Nanobody variants against a bacterial DUF3224 domain-containing protein

The target was a DUF3224 domain-containing protein from bacteria.

Target sequence: MKTRITVPFEITGWDQVPYAEQDEGPQLARAAVKKTFAGELSGTSTAELLLCSADDAHAGYIAQERVTGRLADREGTFVMQHGGIVDGEEQRPFGRIVPGSATGALAGLRGNVVFMHDAQGARLQLDYEFV

Starting nanobody, numbered sequentially along the chain: QVQLVETGGGLVQPGGSLRLSCTASGFLFFTGQMNWVRQAPGKGLEWLSSIDPLRVTTLYADSVKGRFTISRDNAKNTLYLQMNSLQPDDTAVYFCAKSEKRGGRPVLGYWGQGTQVTVSS

Computed backbone of the complex, before any changes:
Amino acid sequence: MKTRITVPFEITGWDQVPYAEQDEGPQLARAAVKKTFAGELSGTSTAELLLCSADDAHAGYIAQERVTGRLADREGTFVMQHGGIVDGEEQRPFGRIVPGSATGALAGLRGNVVFMHDAQGARLQLDYEFV
Amino acid sequence: QVQLVETGGGLVQPGGSLRLSCTASGFLFFTGQMNWVRQAPGKGLEWLSSIDPLRVTTLYADSVKGRFTISRDNAKNTLYLQMNSLQPDDTAVYFCAKSEKRGGRPVLGYWGQGTQVTVSS
């Protein structure tokens, strides 16, 4: 049975380091990011991000994020891989729970993730199931 | 939809300091080059400062260089302007703005509603 939820989150840490210094081309950085989720998914996460800013209209990131928390009354951990591309006015988020990454009572967790940043705030949309 | 909301304005005596904040939403904050702009009573817009999204590169208008400091906190989606040594001619509405390219040309495409700063004895 597949379930869709939307969960607000806060970023509680952002340690960013530029890398691959270049005279021309996009700005590149890596970041260690921490979050707190409060809602139907509750818990904390740590993420490693690779960030690219080509110009004011073109950017992207990829992330690998490990959540420690509770979902559907089940405690455990899981890993998401996600990212987003900004191409002018178009924003293309993407992401999935890494199959087999869930531990504890979350074992069998699978799904898709979309991270949203809009007027209603920072939110995670999670489409999930337990197999 | 990009939203920018400025806070922290007010009345301050000459020589005083204020710190402005701008809370951003509706876009990936780390991707935005952010700017501060002001408009004094009866005057046009004056660009003051910008900060790059991923590099710690800042630029300042000569009128504020050495007195104002732009910064950002990507965890809090917040842009800051620390204003020191304020003088009466710094009295203005202060706007937070996000850069954008339109037709290959850089412009300030999104704006907050502004916060009033008044420097008066």
């Amino acid at each position: 049975m597949k379930t869709r939820i939307t969960v607000p989150f806060e970023i509680t840490g952002w340690d960013q380091v530029p890398y691959a210094e270049q005279d021309e081309g996009p700005q590149l950085a890596r970041a260690a990011v921490k979050k707190t989720f409060a809602g139907e998914l509750s818990g904390t996460s740590t993420a490693e991000l690779l960030l690219c800013s080509a110009d004011d209209a073109h950017a992207g990131y990829i992330a690998q994020e490990r959540v420690t928390g509770r979902l559907a009354d089940r405690e455990g951990t899981f890993v998401m891989q996600h990212g987003g591309i900004v191409d002018g006015e178009e924003q293309r988020p993407f992401g999935r729970i890494v199959p087999g990454s869930a531990t504890g009572a979350l074992a069998g967790l699978r799904g898709n993730v979309v991270f949203m940043h809009d007027a209603q705030g920072a939110r995670l949309q999670l489409d999930y199931e337990f197999v | 939809q990009v939203q920018l909301v400025e806070t922290g304005g007010g009345l301050v005596q000459p020589g005083g300091s204020l710190r402005l904040s701008c809370t951003a939403s509706g876009f990936l904050f780390f991707t935005g080059q952010m700017n501060w702009v002001r408009q004094a009573p009866g005057k046009g817009l004056e660009w003051l400062s910008s900060i790059d999204p991923l590099r710690v590169t800042t630029l300042y208008a000569d009128s504020v260089k050495g007195r104002f400091t732009i910064s950002r906190d990507n965890a809090k989606n917040t842009l800051y302007l620390q204003m020191n040594s304020l003088q009466p001619d710094d009295t203005a509405v202060y706007f937070c703005a996000k850069s954008e390219k339109r037709g290959g040309r850089p412009v300030l495409g999104y704006w907050g509603q502004g916060t009033q700063v008044t420097v008066s004895s």

All structures and binding effects described here were predicted by computation, and none was measured.

1. D52->L was predicted to be neutral, so the starting design remained the parent. In the binder's CDR2, D52 had rested against target Q27, whereas leucine found no lasting partner. The aspartate's contact apparently contributed little.

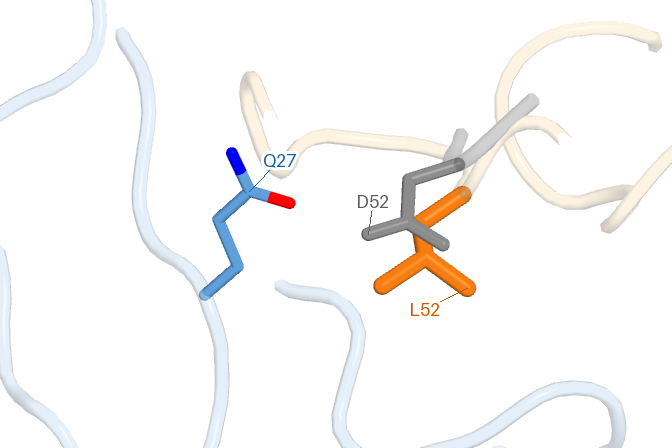
D52->L beside target Q27, with the old side chain in gray, the new one in orange and target residues in blue. Throughout, dashed lines are the polar contacts of just the one model drawn; the text counts only contacts that most of the models share.

2. L54->Y gave a large predicted loss and was dropped. This CDR2 leucine had nestled among target Q27, L51, C52 and S53, with its backbone hydrogen-bonded to Q16 and Q27. The mutant could not be placed reliably on the target, so its contacts are unknown. A plausible reading is that the longer, rigid tyrosine did not fit a space suited to leucine.

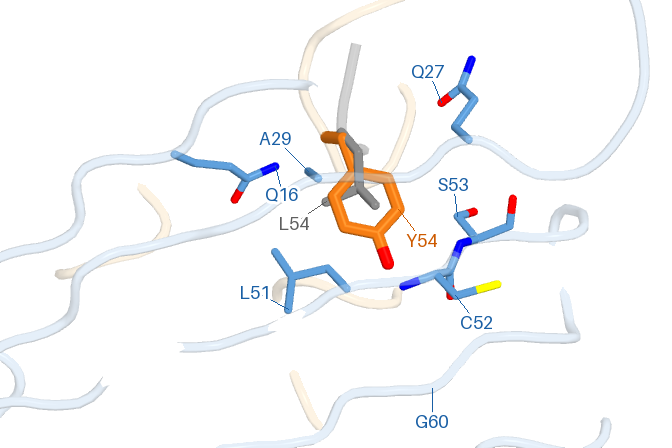
L54->Y with target Q16, Q27, A29, L51, C52, S53 and G60.

3. Q33->R was computed to be strongly favorable, and the mutant became the parent. The CDR1 glutamine had only grazed target D56, while arginine formed a salt bridge with that loop aspartate. Its longer reach and positive charge probably account for the gain. The backbone of binder G26 also picked up a hydrogen bond to target Q91.

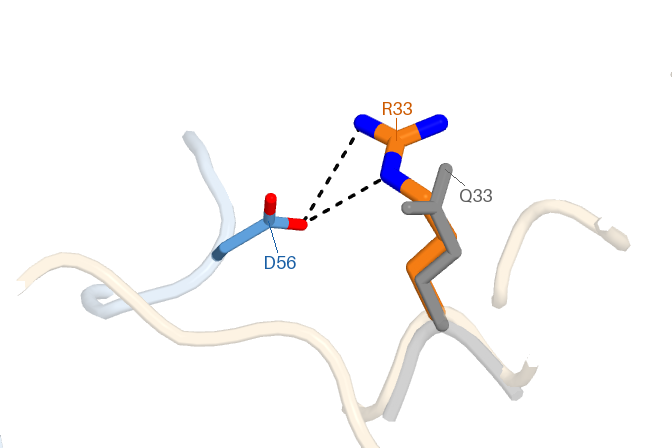
Q33->R with target D56.

4. T31->L brought a large predicted gain and was carried forward. Threonine at this CDR1 position had contacted only target A59, but leucine also reached L51 and G60, suggesting that a larger nonpolar side chain covered this patch of strands better. Elsewhere, binder F27 gained a backbone-to-backbone hydrogen bond with target H117, and binder R102 a salt bridge with target E89. The gain came even though target Q27 lost its packing with binder P53 and its hydrogen bonds to the L54 and R55 backbones.

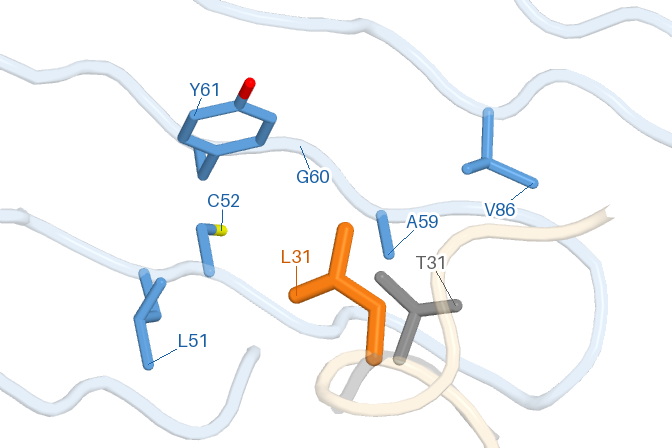
T31->L with target L51, C52, A59, G60, Y61 and V86.

5. E100->T + K101->S + V107->G, all in CDR3, were predicted to be neutral together and were not kept. Serine gave up the salt bridge from K101 to target D55. Position 100 remained marginal to the interface, and position 107 had no stable contact in either form. Binder L28 shifted from target H117 to G84, and framework S25 and N77 gained contacts with target D118 and H117, while binder F27 and N74 lost hydrogen bonds. Either the salt bridge mattered little or the other changes offset its loss.

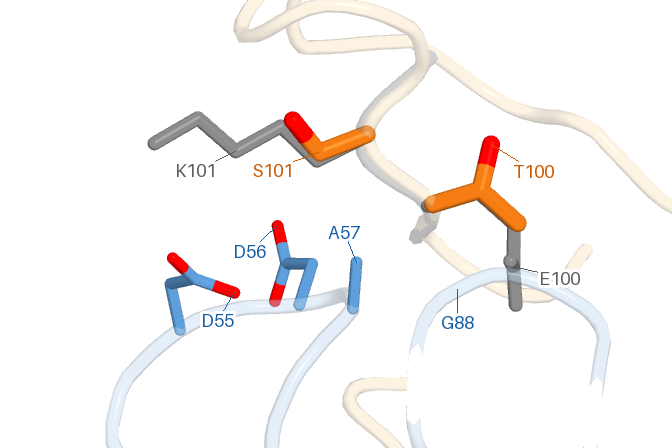
K101->S and E100->T with target D55, D56, A57 and G88.

6. F27->L + R33->Y + V56->T was predicted to bind far worse, and the parent stayed. In the parent, F27 bonded to target H117 through its backbone, R33 paired with target D56, and V56 merely brushed target Q16. No trustworthy pose emerged for the mutant. Removing the arginine's charge is a reasonable suspect, given mutant 3, but the effects of the edits cannot be separated.

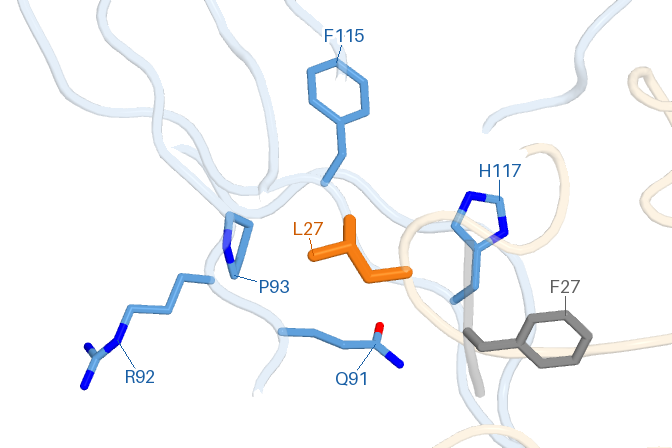
F27->L with target Q91, R92, P93, F115 and H117.

7. G26->H + F30->Y + R33->Y, all in CDR1, were computed to be strongly unfavorable and were discarded. H26 kept the backbone bond with target H117 and added contacts with D118 and A119, but lost the bond to Q91. Y30 sat against target W14, L51 and Y61, as phenylalanine had. Y33 hydrogen-bonded to target S53 and lay against D55 and D56, without a salt bridge. Binder D52 gained a hydrogen bond to target Q27, while binder F27 lost its bond to H117. Target E89 lost its pairing with binder R102 and ended up near the like-charged binder E100. The added contacts may have been poor compensation for the worse charge matching.

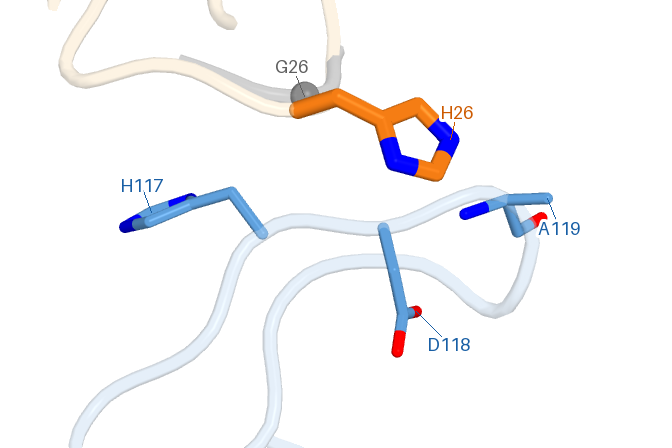
G26->H with target H117, D118 and A119.

8. F30->Y + L31->A + R33->Q was predicted to be severely deleterious and was set aside. There was no dependable model of the complex to interpret. However, glutamine reversed the favorable edit of mutant 3, and alanine would be expected to cover less of target L51, A59 and G60 than leucine did. Whether the added hydroxyl at binder position 30 also hurt remained unresolved.

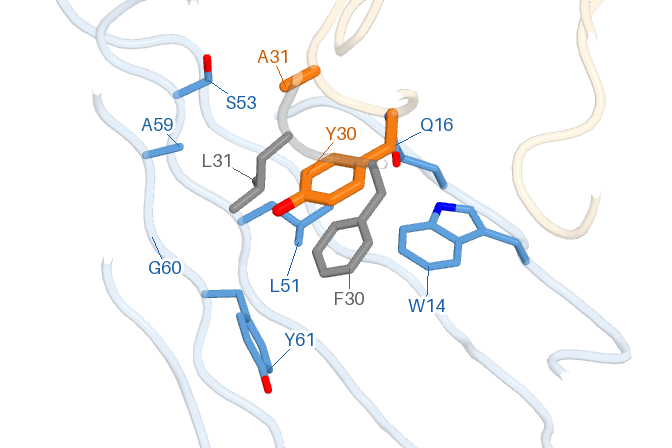
F30->Y and L31->A with target W14, Q16, L51, S53, A59, G60 and Y61.

9. R55->G produced a predicted loss, leaving the parent in place. The CDR2 arginine had leaned on target P18 and Q27, whereas glycine scarcely reached P18. No salt bridge was involved, so the cost probably came from lost packing, perhaps along with a more flexible loop.

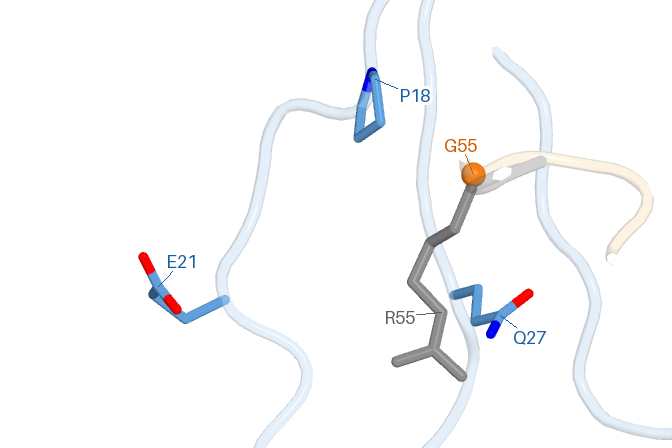
R55->G with target P18, E21 and Q27.

10. Y110->K was predicted to be tolerated, without a gain, and was not adopted. The CDR3 tyrosine had only skimmed target E89, and lysine made no persistent contact despite its complementary charge. Binder K101 gained packing against target A57, while binder R102 lost its salt bridge to E89. Placing a positive charge near an acidic residue was not enough to create a pair.

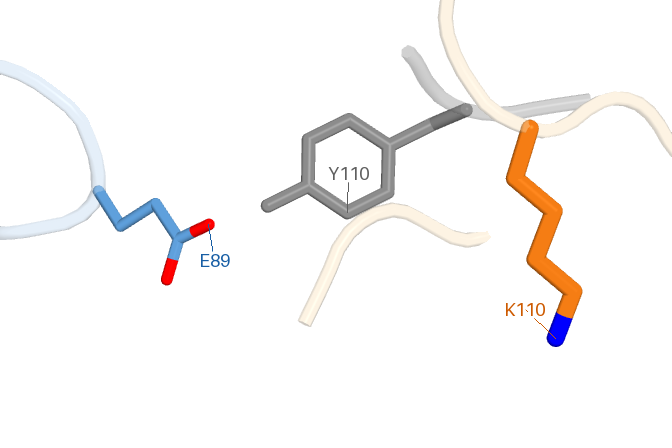
Y110->K with target E89.

11. D52->T left predicted binding about the same, and the parent was retained. The aspartate made only glancing contact with target Q27 in this parent, and threonine made none that lasted. As in mutant 1, the aspartate looked dispensable.

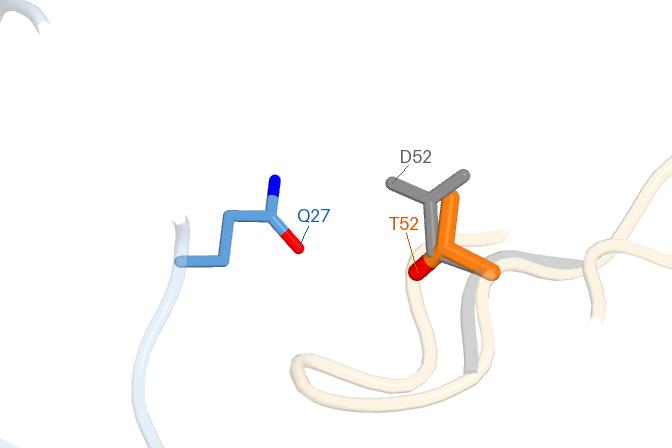
D52->T with target Q27.

12. R55->H was computed to be neutral and was not carried forward. Histidine preserved the packing against target P18 and Q27 and added a hydrogen bond to the backbone of target L28, while the salt bridge from binder R102 to target E89 disappeared. Taken with the glycine result, this suggests that position 55 needed a side chain large enough to pack, though not necessarily arginine.

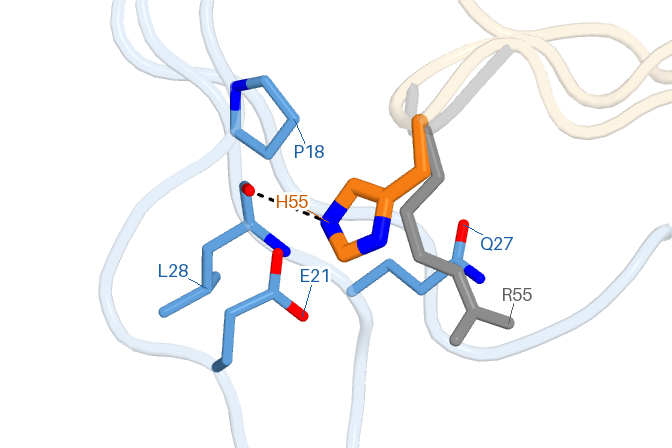
R55->H with target P18, E21, Q27 and L28.

13. G26->Y + L31->W + L54->Y was predicted to be highly damaging and was rejected. Each edit put a bulky aromatic at an engaged position. G26 had made backbone bonds to target Q91 and H117, L31 had covered target L51, A59 and G60, and L54 had sat against target Q27 to A29 and L51 to S53. The mutant's binding mode could not be modelled with confidence. Crowding is a likely explanation, and L54->Y alone had already caused a large predicted loss.

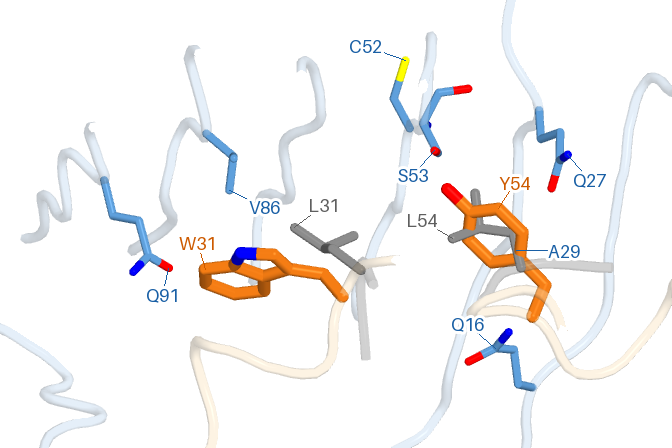
L54->Y and L31->W, laid onto the earlier design's pose, with target Q16, Q27, A29, C52, S53, V86 and Q91.

14. D52->E + V56->L + E100->V was predicted to bind better and became the parent. Glutamate, one methylene longer than aspartate, formed a hydrogen bond to target Q27. L56 stayed at the fringe near target Q16. V100 lightly touched target D56 and E89, and removing a negative charge near those acidic residues may have helped. Binder S25, L28 and N77 gained the same contacts as in the neutral mutant 5, and binder F27 and L28 again lost theirs with target H117, so that rearrangement alone is an unlikely explanation. No single edit can be given the credit.

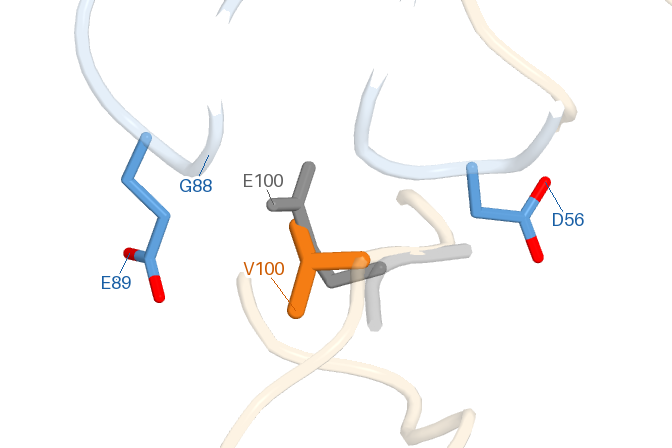
E100->V with target D56, G88 and E89.

15. K101->S was predicted to be neutral, so the parent kept its lysine. K101 had formed a salt bridge with target D55 and rested against D55 and A57. Serine contacted target D56 instead, and binder R102 lost its packing against target E89. In line with mutant 5, the D55 salt bridge seemed to offer little net benefit.

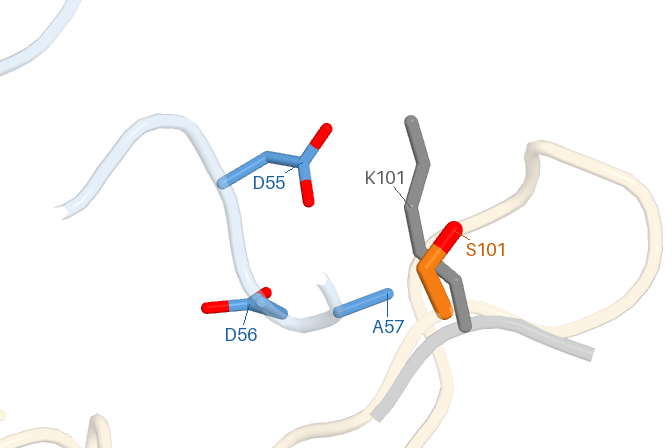
K101->S with target D55, D56 and A57.

16. R33->W was computed to be unfavorable and was not kept. Like the tyrosine in mutant 7, tryptophan hydrogen-bonded to target S53 and lay against D55 and D56, but it could not replace the salt bridge to D56. This single edit supports the inference that charge mattered more than contact area at position 33.

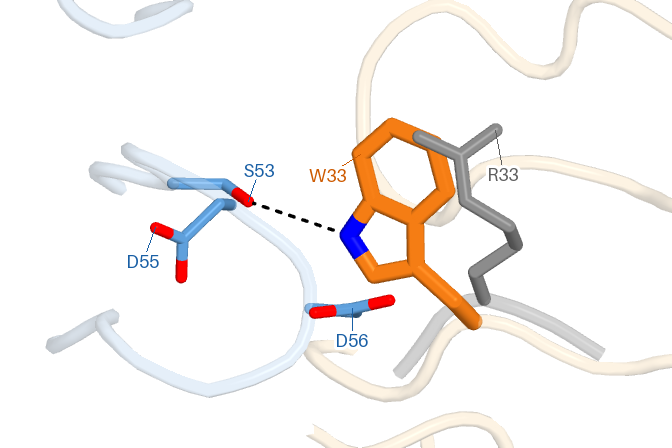
R33->W with target S53, D55 and D56.

The best design overall was mutant 14, which carried T31->L + Q33->R + D52->E + V56->L + E100->V and was predicted to bind far better than the start. Its interface was modelled with confidence.

Final sequence: QVQLVETGGGLVQPGGSLRLSCTASGFLFFLGRMNWVRQAPGKGLEWLSSIEPLRLTTLYADSVKGRFTISRDNAKNTLYLQMNSLQPDDTAVYFCAKSVKRGGRPVLGYWGQGTQVTVSS

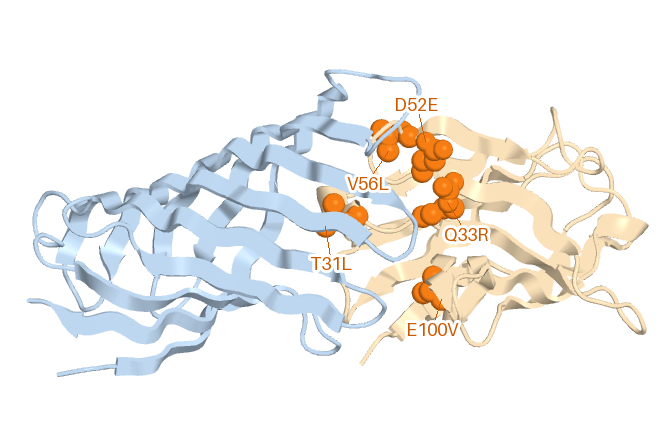
The whole final complex, with the target in pale blue, the binder in pale orange and the side chains that differ from the start as orange spheres.

Against this target, the predictions most clearly favor three binder side chains: arginine at 33 to pair with target D56, leucine at 31 over target A59 and G60, and leucine at 54 against target Q27 to A29 and L51 to S53. At binder position 55 they favor a side chain that can pack, with arginine and histidine about equal. Binder F30 lay against target W14, L51 and Y61, and binder G26 made backbone bonds to target Q91 and H117, although neither was edited alone. Binder E52, L56 and V100 are favored as a set, while positions 101 and 110 tolerated the substitutions tried. The predictions argue against tyrosine at 54, glycine at 55 and uncharged replacements at 33. Alanine or tryptophan at 31 also calls for caution, though that evidence came only from combined edits.